A lone tryptophan sits in a site made of helices and a short loop on the target, an XRE family transcriptional regulator from Streptomycetaceae.

Target sequence: MLWPKAVRDRLKTGGDRELVQSYAHRSACPSTVWADLIAGATDDLFFAGFTSYFLWTQVPALPETLRRKAESGCRVRFLLGDPEGPVTRQREEIEDVALTVSTRIKMTLEQLAKTGEVQGLEARFSAPADAVNHVSLSVFRFDDDALVTPHLARLVGHDSPLMHLRRHGDAGMFSRFAEHAEELWSGGVPIPELSSAASR

Starting minibinder, 79 residues: SRIMRQLRAIANAKISPAGRKKAEKELVKIILKIKDSDARFQAFYIFDQNQDQSPQAIAELLLAYLKQAAADGVELDAN

Predicted structure:
Amino acid sequence: MLWPKAVRDRLKTGGDRELVQSYAHRSACPSTVWADLIAGATDDLFFAGFTSYFLWTQVPALPETLRRKAESGCRVRFLLGDPEGPVTRQREEIEDVALTVSTRIKMTLEQLAKTGEVQGLEARFSAPADAVNHVSLSVFRFDDDALVTPHLARLVGHDSPLMHLRRHGDAGMFSRFAEHAEELWSGGVPIPELSSAASR
Amino acid sequence: SRIMRQLRAIANAKISPAGRKKAEKELVKIILKIKDSDARFQAFYIFDQNQDQSPQAIAELLLAYLKQAAADGVELDAN
């Protein structure tokens, strides 16, 4: 029996082996997955979610954990949406909920301020030209693991699908999304009061 | 405290299904007025974890938390 084309495409080497797990929606991903990936990372924690608010509600003692990661030499980055930007306002109209996008971003900023000025912790706002791409696709990186959630047209963020990717090579799916997040980061505007304590 | 008074007003209010979203927005506005940042975040956490409950029930949960926080010396609003 011949395999359907879709099955044959899934048997490709490289990128096929990088999909560890998928979840029909982000809220189906257990909080322990987020906590374990953060705890296990030693080199690079990169949170390129537009608000990243849900991390602070689901991962225990996250400010203390991120401070210790940065102090031990792990690079910790947050790429956030501009709480005053037009894309944020547009997204608020779509969601129509009391805890607005701008408020959720500001709460993340407040949690980062409590984490403190520590070398190795950086935060930026995505550039205005990138804001639509940023709100549409969140990338969360934990060394060679990534959690990626595309924002589907009619779904709120917790209802959007989530993929867990693990790097197995330089040209796989992990690298494509990691490069996307790096491109957004490179164009981002630093948030000086959240920069490394070395600048003081 | 003005924050406590405002929460009690919501806790005791008659809120129709059509008024629920407005009452939830008022709860968020009240939480934003909390001066102590740790208390403000914990209040948002209580709100977020209990969104399936009525605004009155959420207000009661917030009152219970903030009463204890005030008793522990946490600054809720300006004197």

All structures and binding effects here come from computation rather than experiment. Each mutant edits the reference, meaning the best binder so far, and is compared with it. Edits carry forward only when they improve on it.

## Mutant 1

Would you expect K25→W + R40→Y to loosen the binder's hold, given that K25 rests on target A98 and R40 forms a salt bridge with target E110?

Yes, the predicted hold loosens greatly, and no reliable pose emerges. Lost charge pairing or added aromatic bulk could be responsible.

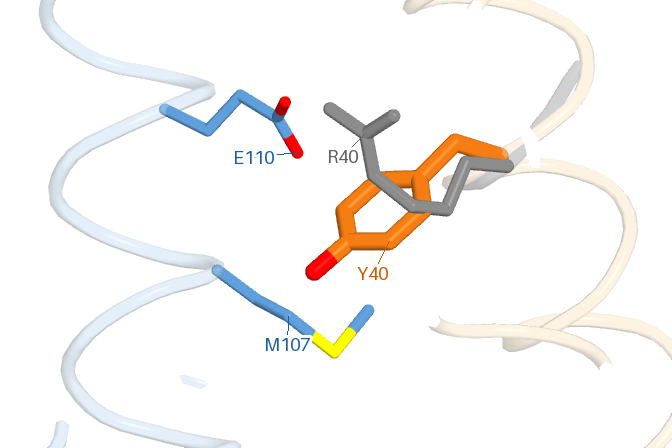
R40→Y on the reference pose, with the old side chain gray, the new one orange, and target M107 and E110 blue. In every panel, a dashed line is a polar contact in that particular model; the discussion ignores those that don't recur across predictions.

## Mutant 2

Binder V28 touches target A98, and D38 pairs with target K114. Could V28→W + D38→L weaken the interaction?

Yes, it is predicted to weaken sharply, leaving the binder's placement uncertain. Tryptophan may crowd the target loop, though the salt bridge is removed too.

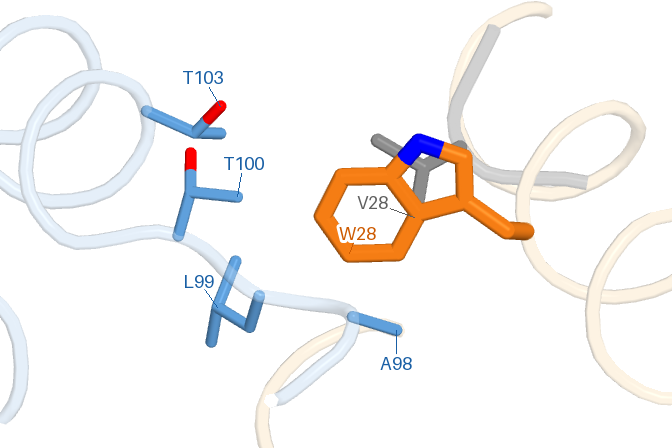
V28→W beside target A98, L99, T100 and T103.

## Mutant 3

Binder V28 meets target A98, while F41 nestles among target W56, T57, M107 and Q111. How's binding affected by V28→I + F41→S?

It isn't, really, in the prediction. I28 reaches target A98 and L99, while binder S41 and Y45 hydrogen-bond to target Q111 and Q58, respectively. These gains may offset the missing ring.

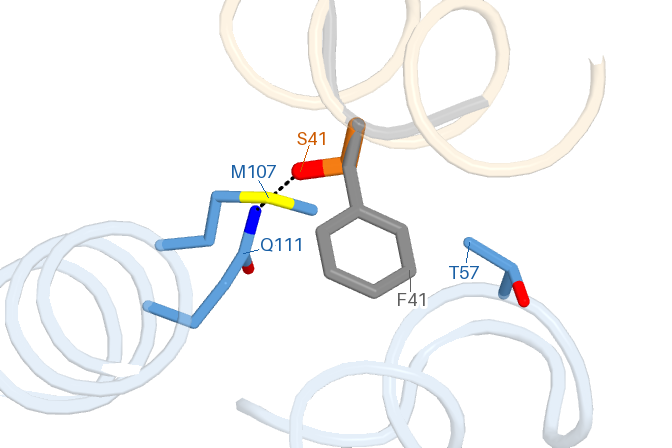
F41→S in the mutant's pose, near target T57, M107 and Q111.

## Mutant 4

Binder F44 lies against target L99, T103 and M107, and Y45 against target T57. Would you expect F44→R + Y45→R to loosen the hold?

Yes, the modelled hold is far looser, with no convincing pose. Charged arginines probably suit this largely nonpolar patch poorly.

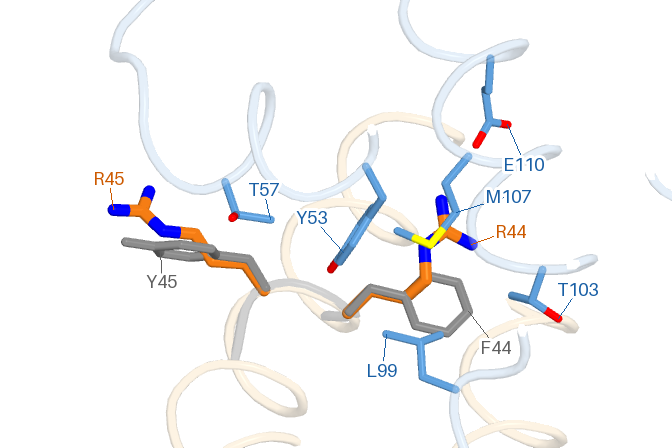
F44→R + Y45→R on the reference pose, near target T57, L99, T103 and M107.

## Mutant 5

Could D38→A + D48→T weaken the interaction, when D38 pairs with target K114 and D48 only grazes target Y53 and L99?

Yes, a large loss is predicted, and no dependable pose remains. Removing both acids from binder helix 3 may spoil its charge match with the target.

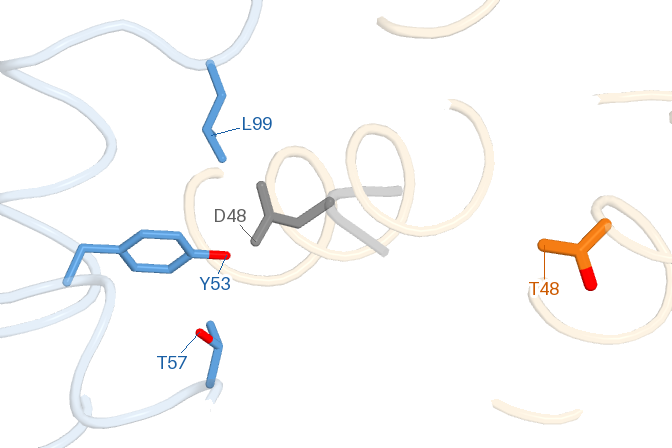
D48→T on the reference pose, near target Y53, T57 and L99.

## Mutant 6

Binder K21 forms a salt bridge with target D96, and D48 skims target Y53 and L99. How's binding affected by K21→A + D48→L?

Predicted binding hardly changes, but the pose does. A21 has no lasting contact, and L48 meets target M173 and F177. A different hydrophobic patch may compensate, so leucine need not suit the original site.

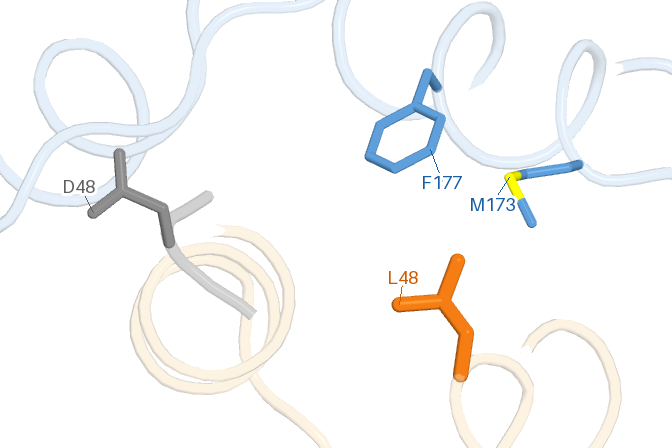
D48→L in the mutant's pose, beside target M173 and F177.

## Mutant 7

In binder helix 2, E24 brushes target A98 and K25 rests on it. Would you expect E24→V + K25→T to loosen the hold?

Yes, the computed hold loosens. Both new residues only graze A98. Their short, beta-branched side chains may reach poorly and destabilize the helix.

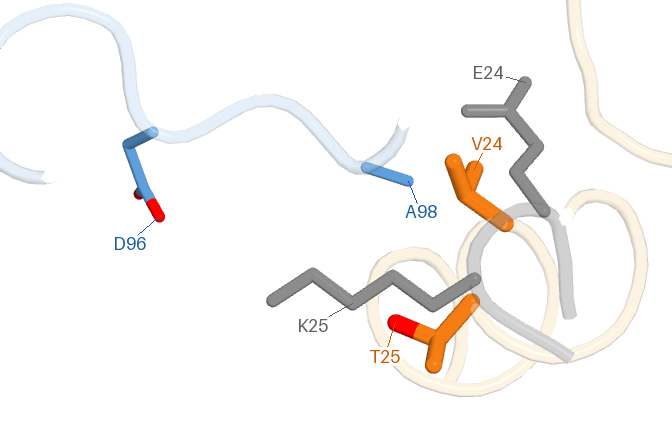
E24→V + K25→T near target D96 and A98.

## Mutant 8

Binder P17 has no regular partner, and L32 lightly touches target T103. Could P17→G + L32→R weaken the interaction?

Unlikely; it is predicted to strengthen, and this mutant becomes the reference. G17 still lacks a partner, while R32 hydrogen-bonds to T103. Arginine's long reach and polar tip plausibly help, although a contribution from glycine cannot be excluded.

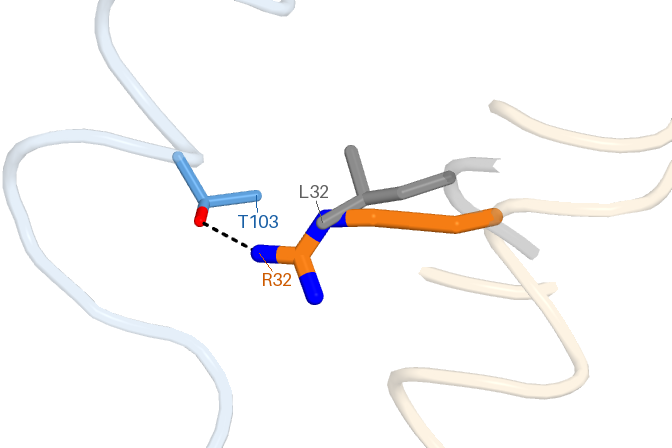
L32→R beside target T103.

## Mutant 9

Binder F41 now contacts target Y53, W56, T57, M107 and Q111, and F47 covers target A98 and L99. How's binding affected by F41→L + F47→W?

Negatively, by prediction. L41 loses Y53 and M107, W47 keeps the same partners, and binder F44 leaves target T103. Since serine was tolerated at 41 alongside V28→I, the bulkier W47 may share the blame.

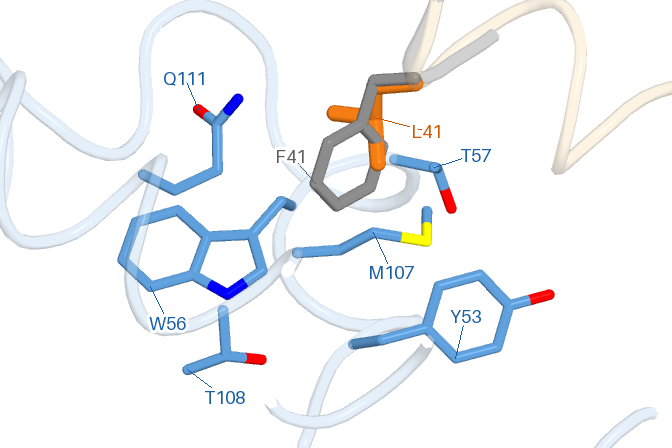
F41→L among target Y53, W56, T57, M107 and Q111.

## Mutant 10

Would you expect D38→P + F44→R to loosen the hold, with D38 paired to target K114 and F44 seated on target L99, T103 and M107?

Yes, the predicted hold loosens drastically, with no trustworthy pose. Arginine again puts charge at a nonpolar contact, a likely cost, while proline removes a salt bridge.

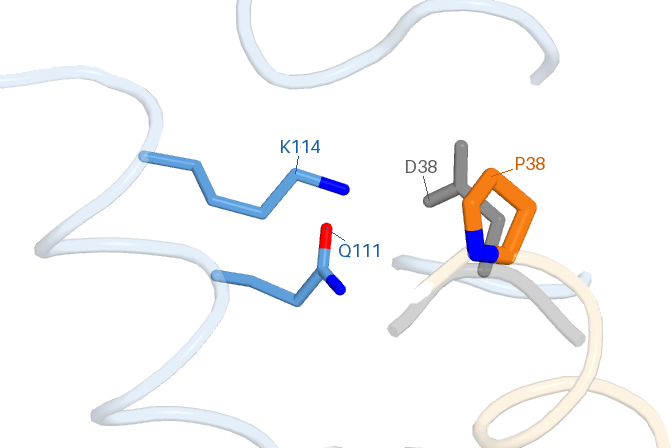
D38→P on the reference pose, near target Q111 and K114.

## Mutant 11

Binder F47 covers target A98 and L99, while D48 now touches L99 and hydrogen-bonds to target Y53. Could F47→V + D48→M weaken the interaction?

Yes, it is expected to weaken severely, and the pose is unresolved. Valine probably falls short of the loop, and methionine is a poor hydrogen-bond acceptor.

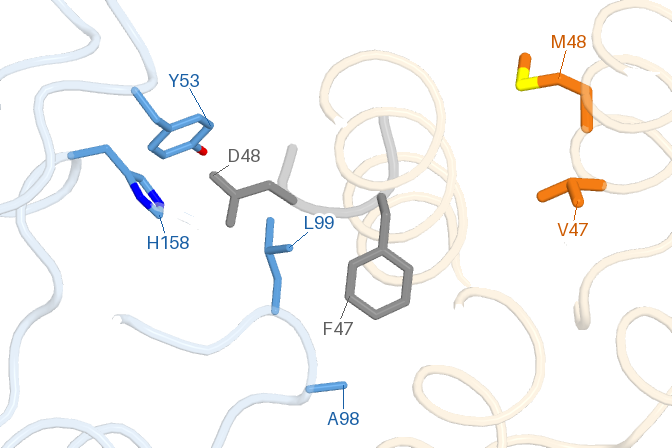
F47→V + D48→M on the reference pose, near target Y53, A98 and L99.

## Mutant 12

Binder K21 engages both the backbone and the charge of target D96, and D38 pairs with target K114. How's binding affected by K21→G + D38→Q?

Hardly at all, as modelled. Neither new residue keeps a stable contact. Binder F41 trades target Y53 and T57 for E110, Y45 gains target Y53 and F54, and F44 loses target T103. Repacking may make up for both salt bridges.

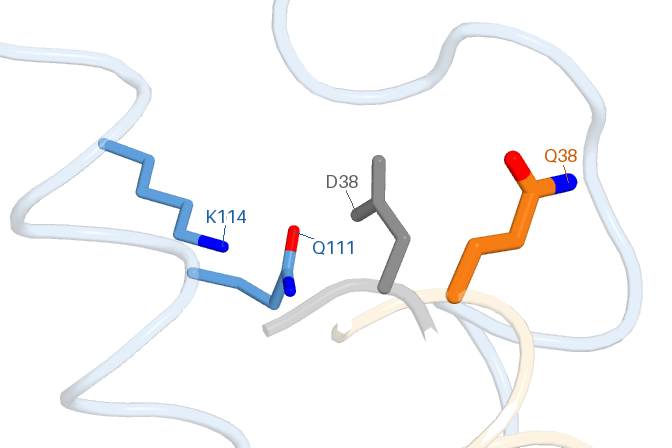
D38→Q near target Q111 and K114.

## Mutant 13

Binder K21 pairs with target D96, and D48 meets target Y53 and L99. Would you expect K21→H + D48→W to loosen the hold?

Yes, the computed hold is much looser, without a credible pose. Other mutants tolerate losing K21, so suspicion falls on tryptophan replacing a small hydrogen-bonding acid.

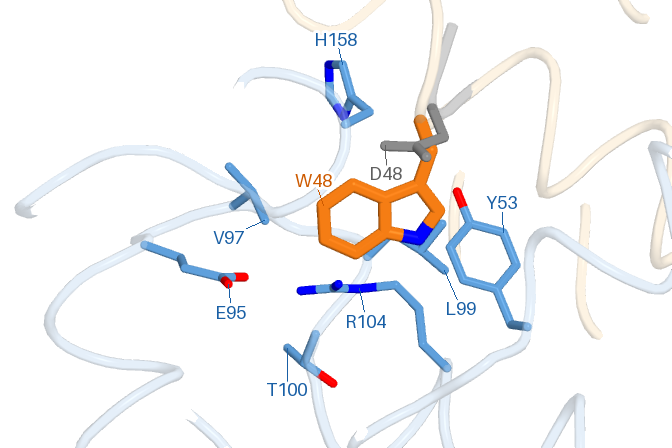
D48→W on the reference pose, near target Y53, L99, T100 and R104.

## Mutant 14

Binder E24 and K25 both now just brush target A98. Could E24→L + K25→E weaken the interaction?

Unlikely; it is predicted to strengthen greatly, making this the new reference. In a shifted pose, L24 rests on target V97 and E25 on A98. Binder V28 moves from A98 to target L99 and T103, and binder K29 gains L99, while F44 releases L99 and F47 releases A98. Leucine may give the hydrophobic loop a better partner, but neither edit is tested alone.

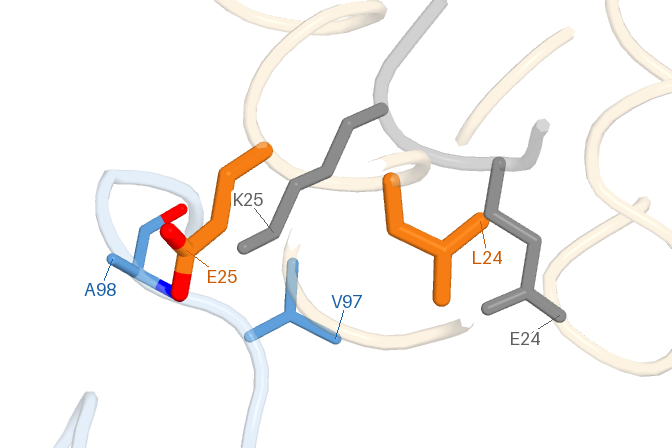
E24→L + K25→E beside target V97 and A98.

## Mutant 15

Binder D38 and D48 now form salt bridges with target K114 and R104, respectively. How's binding affected by D38→N + D48→N?

Very negatively, in the prediction, and no clear pose survives. Asparagine keeps the size but drops the charge, suggesting an electrostatic loss. The earlier tolerance of D38→Q points tentatively to position 48.

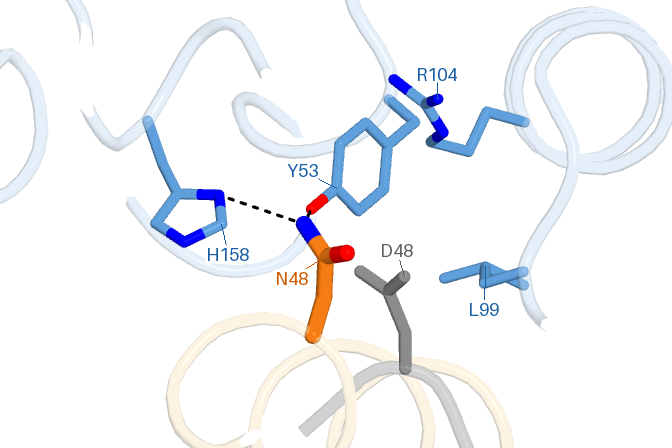
D48→N near target Y53, L99 and R104.

## Mutant 16

Binder V28 sits against target L99 and T103, while R32 lies near the like charge of target K106. Would you expect V28→A + R32→Q to loosen the hold?

Yes, the modelled hold loosens greatly. Q32 hydrogen-bonds to T103, but A28 retains only L99. Lost packing may outweigh any relief from repulsion, or glutamine may itself be costly.

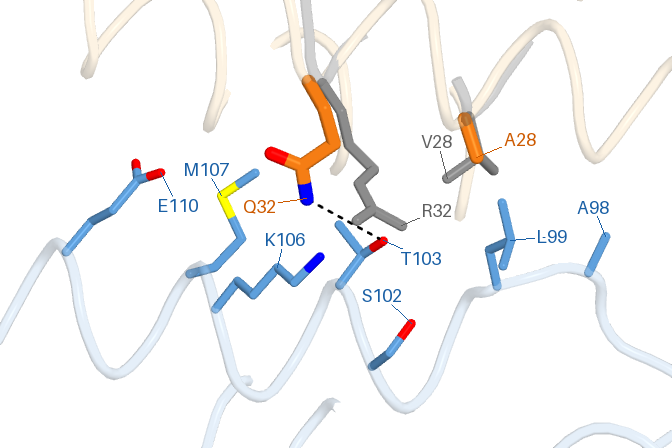
V28→A + R32→Q near target L99, T103 and K106.

## Mutant 17

Binder R32 neighbors target K106, and Q51, in a binder loop, skims target V97, T100 and R104. Could R32→Q + Q51→L weaken the interaction?

Yes, a steep loss is predicted. Q32 only grazes target T103, and L51 has no consistent partner. The pose shifts: binder V28 slips from target L99 and T103 to A98, and K29 loses L99, although binder F44 regains L99 and D48 hydrogen-bonds to target Y53. Arginine may help position helix 2 despite the nearby charge, but its effect is not isolated.

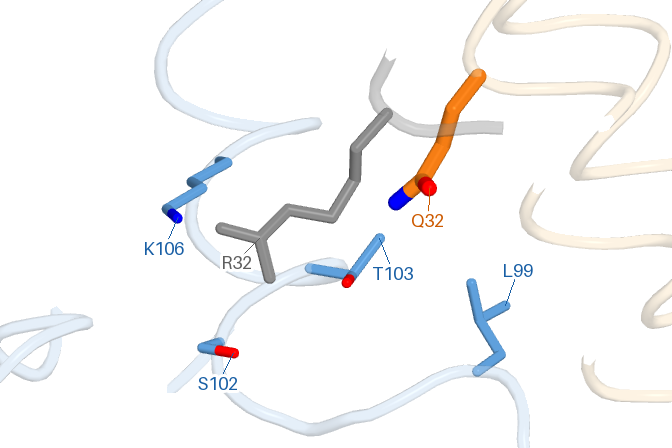
R32→Q near target L99, S102, T103 and K106.

## What this target wants

The best design is mutant 14, carrying P17→G + E24→L + K25→E + L32→R. It is predicted to bind far better than the start, with a confidently modelled interface.

Final sequence: SRIMRQLRAIANAKISGAGRKKALEELVKIIRKIKDSDARFQAFYIFDQNQDQSPQAIAELLLAYLKQAAADGVELDAN

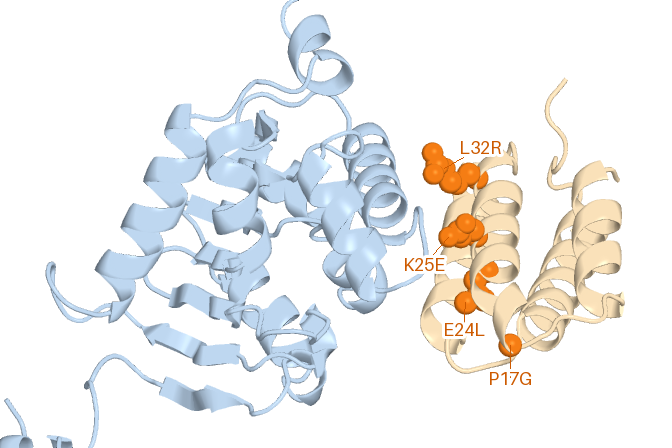
The final complex, with the target pale blue, the binder pale orange, and side chains changed from the start as orange spheres.

On binder helix 2, the predictions favor nonpolar side chains facing the target loop: leucine at 24 against target V97 and valine at 28 against target L99 and T103. They also favor glutamate at 25 and arginine at 32, though the final contacts do not explain the arginine.

On helix 3, they favor an aromatic core of F41, F44 and Y45 over target Y53, W56, T57 and M107, with F47 retained. Around it, binder D48, R40 and D38 complement the charges of target R104, E110 and K114, respectively. Binder K21, D38 and F41 appear replaceable when other contacts compensate.

The predictions disfavor arginine in the aromatic core, tryptophan at 28 or 48, shorter side chains facing the loop, glutamine at 32, and removing the acid at 48 in this pose. Because every mutant combines edits, each single-position preference remains an inference.